The target was a DUF1398 domain-containing protein from Enterobacteriaceae.

Target sequence: MELQLMLNHFFERVRKDANFNAFLIDLEYNNIAYYIYFVATGNVKIITHAGHFISIKSNRKLIKVNSTPNTQLIKLTSAKHFLGEHSYEKYCTDLATAGVFKWIVELNPKTRQYWSKDNQLLYIENVIMPL

Starting nanobody, numbered sequentially along the chain: QVQLQESGGGLVQPGGSLRLSCAASGTDFEFSVMGWYRQAPGKERELVASIILKTIAIYAESVEGRFTISRDNVKNTLYLQMNSLKPEDTAMYYCRDENTESWGQGTQVTVSS

The predicted pose of the binder on its target:
């Protein structure tokens, strides 16, 4: 579906540049507490501080998420993606191989968290703060 | 039942501007992901822009910088401001509520020299 492709393109642009800081400001302006990206499906759920949900469904082809976590692969994949060395699609497939079921971006504190299917926190990294 | 009604289409010369509106009812508008799609004759319907909440907008590459999607949650109305229009923007434009997968009836935009 074209929406999923545009979302992938949007996330690619946001992660590479100073636009990520603007994206975080937009999320805060809209009273967002966190959002969840589901690696297997490409679905996104956005949660406001008031507890409302916004669901974005994807038609992306399913990716199998391994049951055995590999935190070292998560760290490597994240570093390469945010340096621009891996596409968004490669980022998702490598995370799935590493056992990541979902990632969560929280805004207070600003973190990205990588979670297994069994709700085990596999890796957490800080998100760069705007000035 | 969700109802979406587009308006604001018309005939315009290249370089001109139009503002499309989509009045929504029967939906939780503020928390719906809303989108504008277009379909030119003989082509598939394509996403033009989508908006999440008030300000999180996504654009097709072909319209980025020229089109602006926005919403008014008091009036339950979605907007598309189209500037610097080109003949290739000629299409039927449709409003969509992505959460309910509901479509409007469409409004025609024709850009001719």
């Amino acid at each position: 579906m074209e929406l999923q492709l545009m979302l992938n393109h949007f996330f690619e642009r946001v992660r590479k540049d100073a636009n990520f800081n603007a994206f975080l400001i937009d999320l805060e302006y809209n009273n967002i507490a966190y959002y969840i990206y589901f690696v297997a499906t490409g679905n996104v759920k956005i949660i406001t501080h008031a507890g409302h949900f916004i669901s974005i469904k994807s038609n992306r082809k399913l990716i199998k998420v391994n049951s055995t976590p590999n935190t070292q692969l998560i760290k490597l994949t994240s570093a390469k993606h945010f340096l621009g060395e891996h596409s968004y699609e490669k980022y998702c497939t490598d995370l799935a191989t590493a056992g990541v079921f979902k990632w969560i971006v929280e805004l207070n504190p600003k973190t990205r968290q990588y979670w297994s299917k069994d709700n085990q926190l596999l890796y957490i990294e800080n998100v760069i703060m705007p000035l | 039942q969700v109802q979406l009604q587009e308006s604001g289409g018309g005939l315009v010369q290249p370089g001109g501007s139009l503002r499309l509106s989509c009045a929504a009812s029967g939906t939780d508008f503020e928390f719906s992901v809303m989108g504008w799609y277009r379909q030119a004759p003989g082509k598939e319907r394509e996403l033009v822009a989508s908006i999440i909440l008030k300000t999180i907008a996504i654009y097709a590459e072909s319209v980025e910088g020229r089109f602006t999607i926005s919403r008014d949650n008091v009036k339950n109305t979605l907007y598309l401001q189209m500037n610097s229009l080109k003949p290739e923007d000629t299409a039927m434009y449709y409003c969509r509520d992505e959460n309910t997968e509901s479509w409007g009836q469409g409004t025609q935009v024709t850009v001719s020299s």

The structures and binding outcomes here are all predictions, with no experimental measurements behind them.

The first step, F31Y in the nanobody's CDR1, was predicted to be neutral. The phenylalanine had rested against target H52 and I54, both on a strand. Tyrosine kept those contacts and added a hydrogen bond to H52, while framework residue A60 lost touch with target M6. The extra bond brought no net gain, so F31 stayed.

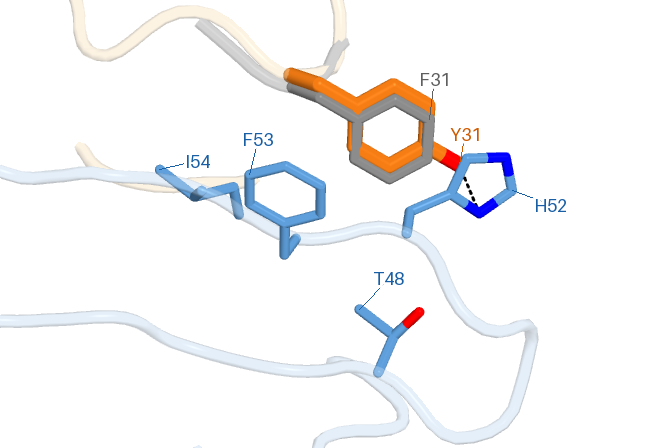
F31Y, with the old side chain in gray, the new one in orange, and target T48, H52, F53 and I54 in blue. The close-ups each come from a single predicted structure, whose polar contacts are dashed; the text counts only contacts that most of the models share.

Next came I52M and L53T together in CDR2, and predicted affinity decreased sharply. In the parent sequence, binder I52 lay against target I46 and I56, and binder L53 against target N30, I32 and I54. The variant could not be placed reliably on the target. A more flexible methionine and a smaller, polar threonine may have suited this largely hydrophobic patch poorly, though their effects could not be separated.

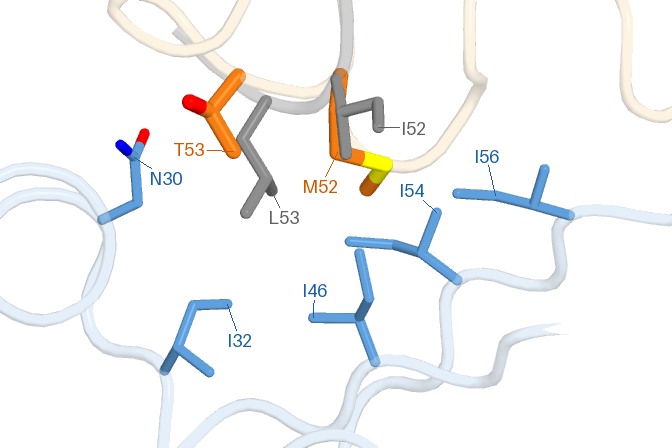
I52M and L53T laid onto the parent's pose, with target N30, I32, I46, I54 and I56.

I58V, also in CDR2, scored about level with the parent sequence and was not kept. Isoleucine had touched M6, L7 and F10 on a target helix. Valine, shorter by one carbon, still reached M6 and F10 but gave up L7, and binder A60 again lost target M6. The remaining hydrophobic contact was apparently enough.

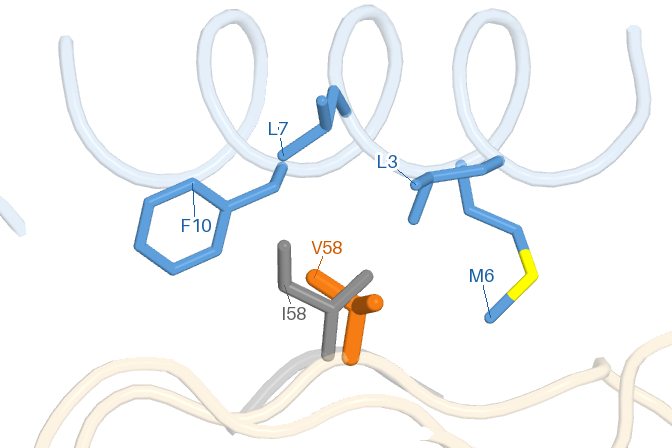
I58V beside target L3, M6, L7 and F10.

Pairing F31N with I52P was predicted to be strongly deleterious. These mutations removed the aromatic ring next to target H52 and I54 and the branched side chain next to target I46 and I56, and no trustworthy binding geometry emerged. Asparagine offers little nonpolar surface, while proline restricts the backbone and could have distorted CDR2. Either might have caused the drop.

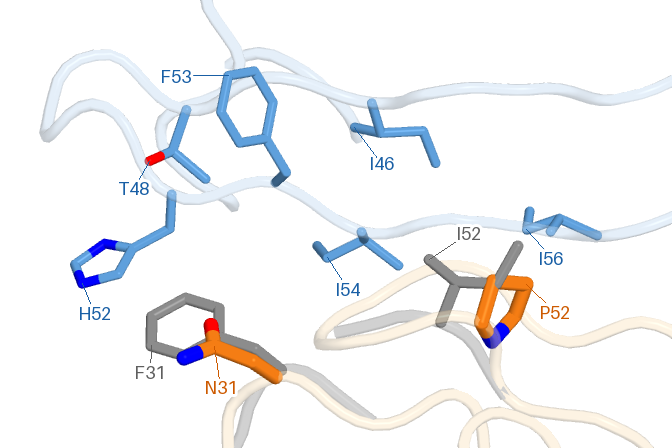
F31N and I52P superimposed on the parent's pose, near target I46, H52, I54 and I56.

With I58K, the design scored far below the parent sequence. Lysine put a positive charge where isoleucine had met target M6, L7 and F10, and the nanobody's placement became uncertain. Since valine had been tolerated here, the likely problem was the cost of burying a charge among nonpolar side chains.

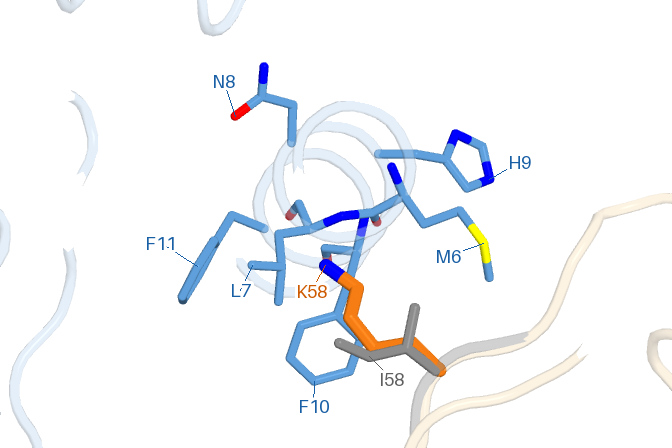
I58K laid onto the parent's pose, alongside target M6 through F11.

The following step combined T55H and A57M in CDR2 and was expected to hurt binding badly. Binder T55 had leaned on target Y29 and hydrogen-bonded to N30, whereas binder A57 only grazed target F10. Both replacements were bulkier, so crowding or loss of that bond could have been responsible, but there was no dependable model of the complex to show which.

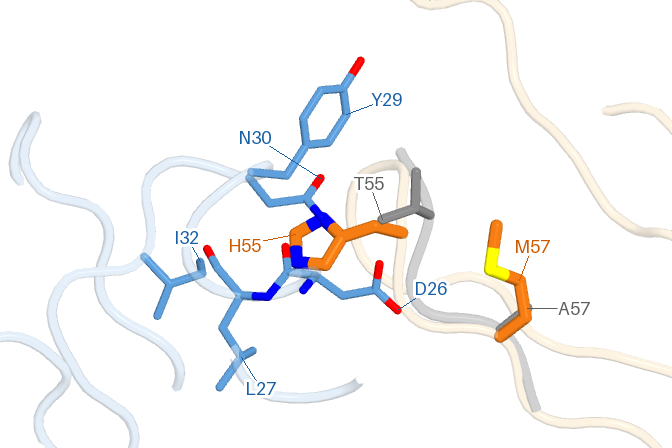
T55H and A57M overlaid on the parent's pose, with target D26, L27, Y29, N30 and I32.

I58W left predicted affinity essentially unchanged. Tryptophan covered target M6, L7 and F10, as isoleucine had. Nearby, binder I56 picked up target D26 and L27, while binder A60 lost target M6. The site thus seemed able to accommodate a much larger hydrophobic group without rewarding it, and the parent sequence kept I58.

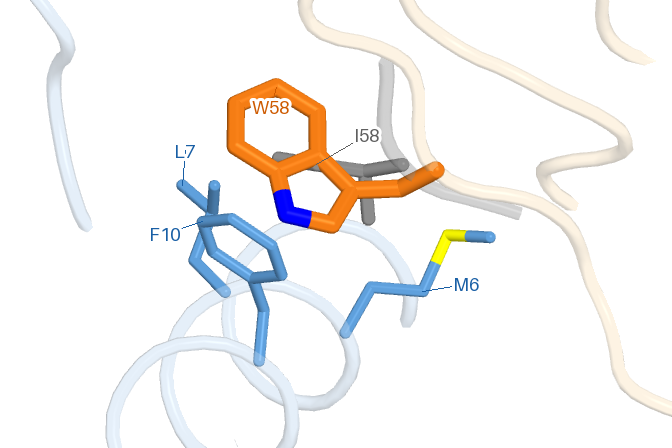
I58W next to target M6, L7 and F10.

The CDR1 mutations E30D and V33I together scored below the parent sequence. Binder E30 had no consistent partner, and binder V33 only brushed target I54, S55 and I56. Although both swaps were conservative, the variant had no well-defined position on the target. Such sparse contacts did not explain the loss.

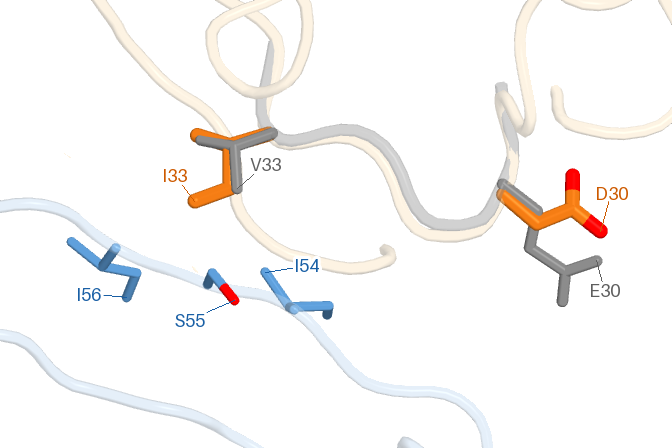
E30D and V33I, shown with target I54, S55 and I56.

A57P on its own produced a large decrease in predicted affinity. The alanine had made only glancing contact with target F10, so there was little direct interaction to lose, yet the complex could no longer be modelled with confidence. Proline lacks a backbone NH and allows few conformations, so it may have disturbed the stretch of CDR2 that presented binder T55 and I58.

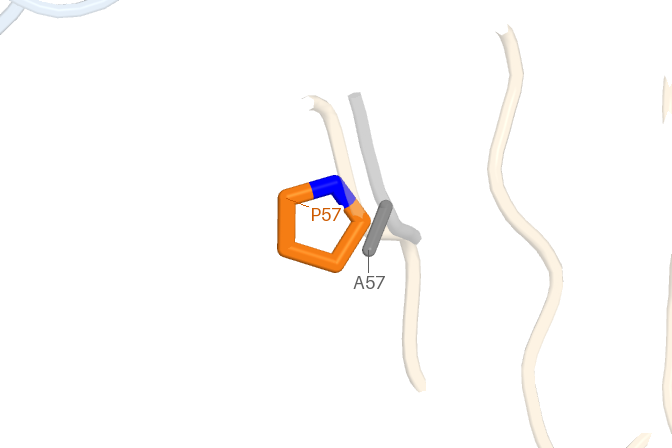
A57P, with no target residue near enough to be drawn.

A57N was then tried with N99L in CDR3, a combination predicted to be highly deleterious. Binder N99 had hydrogen-bonded to the backbone of target S55, which a leucine side chain cannot do. Asparagine at 57 meanwhile added size and polarity near target F10. No reliable arrangement was found, and neither mutation could be blamed alone, although every variant replacing A57 had fared poorly.

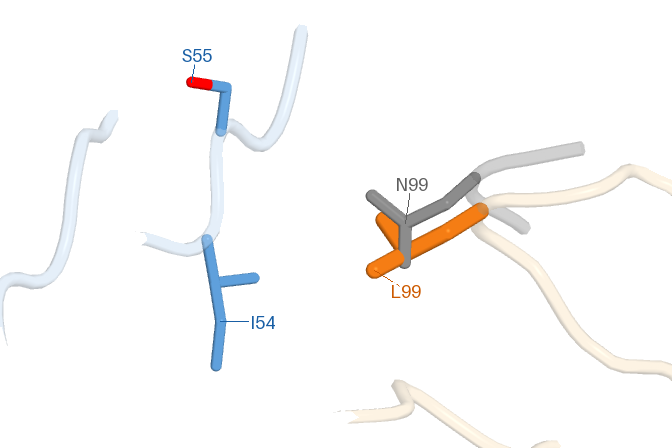
N99L near target I54 and S55.

F31Y returned alongside N99S, and the pair was predicted to be neutral. The tyrosine now touched only target H52, losing I54, and the serine did not maintain the hydrogen bond to the backbone of target S55. That bond therefore looked dispensable, at least in this combination, suggesting that its loss alone had not caused the previous step's drop. The starting nanobody remained the parent sequence.

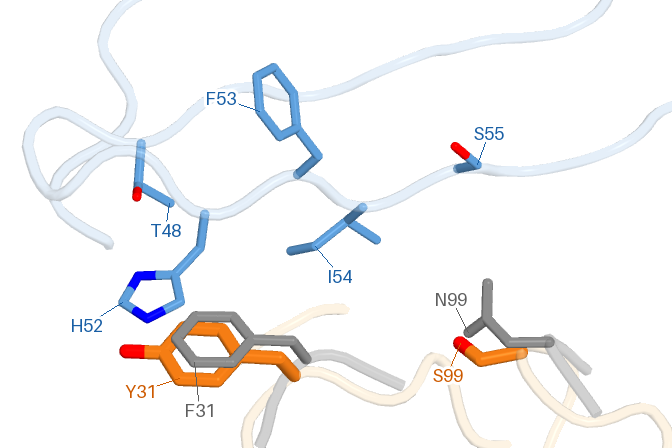
F31Y and N99S with target T48, H52, F53, I54 and S55.

The next mutation, I58L, increased predicted affinity. Leucine met the same target residues as isoleucine: M6, L7 and F10. Elsewhere, binder T55 gained a hydrogen bond to target D26, and binder A60 lost target M6, as it had in several neutral variants. Leucine branches one carbon farther from the backbone, which may have let CDR2 settle more comfortably against the target helices. With valine and tryptophan both neutral, shape seemed to matter more than size among hydrophobic residues here. This variant became the parent sequence.

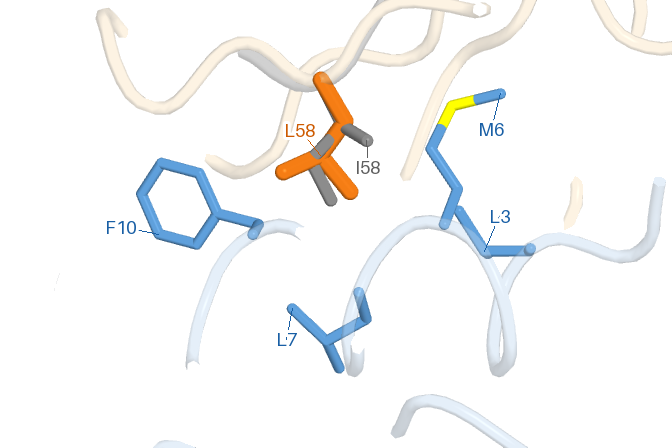
I58L beside target L3, M6, L7 and F10.

On that background, F31Q with K54L scored far below the new parent sequence. Binder F31 had covered target H52 and I54, while binder K54 lay along target Y29 and made a backbone hydrogen bond to N30. The variant's binding mode was unresolved. As with F31N, a polar amide had replaced the ring, making lost aromatic contact a plausible cause, but neither amide was tested alone.

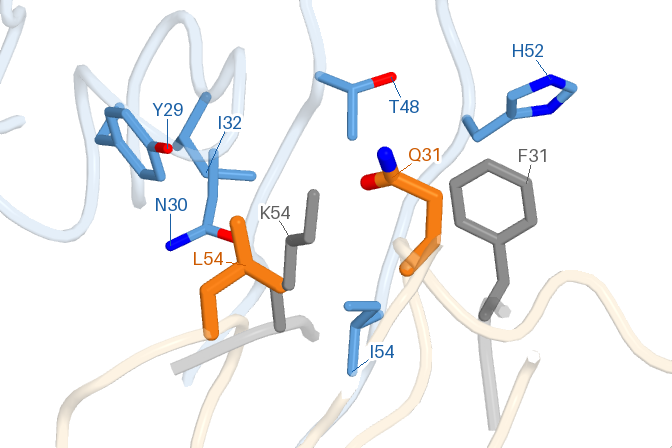
F31Q and K54L with target Y29, N30, I32, T48, H52 and I54.

K54M and T55R, made together in CDR2, were predicted to be beneficial. Methionine preserved both the contact with target Y29 and the backbone hydrogen bond to N30. Arginine gave up threonine's hydrogen bonds to target D26 and N30, but lay against D26 and Y29 and formed a salt bridge with D26. Its neighbors also engaged further: binder L53 reached target I46, and binder I56 reached target F23 and D26.

A long, positively charged side chain is a natural partner for an aspartate on a helix surface, so the salt bridge offered a reasonable explanation. The methionine and the broader packing could also have contributed, since neither mutation was isolated. Both joined L58 in the parent sequence.

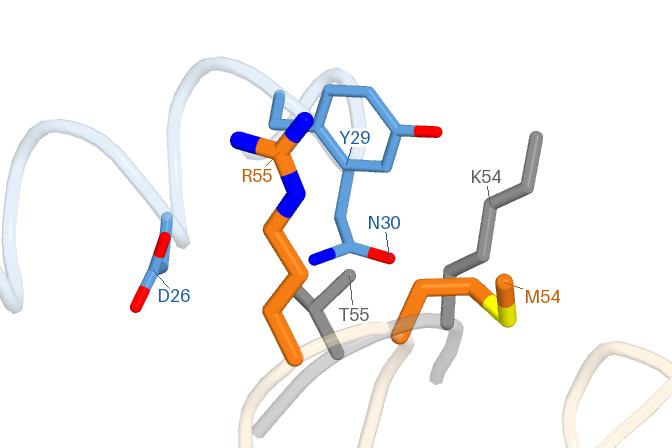
K54M and T55R beside target D26, Y29 and N30.

I52F, applied to this parent sequence, was expected to hurt binding severely. Binder I52 had been nestled against target I56, and with phenylalanine no convincing complex was obtained. The side chain was still hydrophobic, so the larger, rigid ring probably did not fit the available space. The earlier losses with methionine and proline were consistent with a strict shape requirement, though each had come with a second mutation.

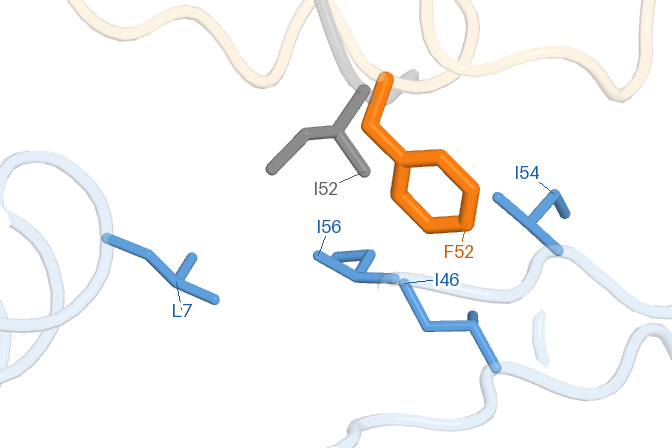
I52F laid onto the parent's pose, with target L7, I46, I54 and I56.

The best design overall carried K54M, T55R and I58L, all in CDR2. It scored far above the starting nanobody, and its interface was predicted with confidence.

Final sequence: QVQLQESGGGLVQPGGSLRLSCAASGTDFEFSVMGWYRQAPGKERELVASIILMRIALYAESVEGRFTISRDNVKNTLYLQMNSLKPEDTAMYYCRDENTESWGQGTQVTVSS

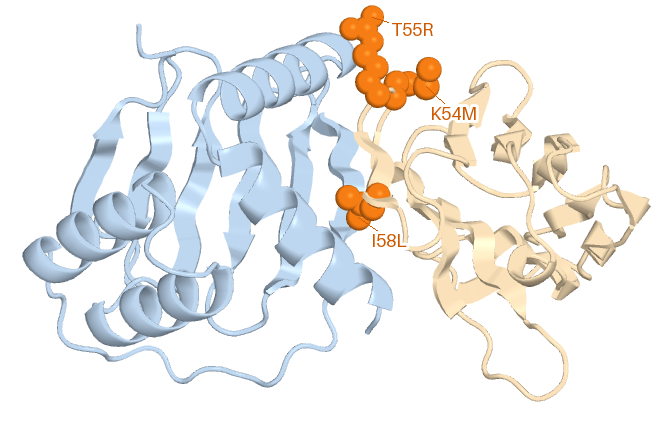
The final complex, with the target in pale blue, the nanobody in pale orange, and the side chains from K54M, T55R and I58L as orange spheres.

For this target, the predictions favored a binder whose CDR2 fitted hydrophobic side chains against both helices and strands. Binder position 58 did best with leucine against target M6, L7 and F10, with isoleucine, valine and tryptophan tolerated. Binder I52 and L53 covered the patch formed by target I32, I46, I54 and I56, while binder I56 met target F10, F23, D26 and L27. M54 and R55 were favored as a pair, lying along target Y29 with a backbone hydrogen bond to N30 and a salt bridge to D26.

Outside CDR2, the predictions supported an aromatic residue, phenylalanine or tyrosine, at binder position 31 beside target H52, whereas the hydrogen bond from binder N99 appeared optional. Binder L47 against target E2, L3 and M6, binder E98 against target L3, and the salt bridge from binder E64 to target R13 all persisted but were never tested. Neither was the potentially repulsive approach of binder E46 to target E2.

The changes most clearly disfavored were lysine at binder position 58, phenylalanine at 52 and proline at 57. On the weaker evidence of paired mutations, the predictions also argued against polar amides at 31, threonine at 53, larger side chains at 57, and combining E30D with V33I.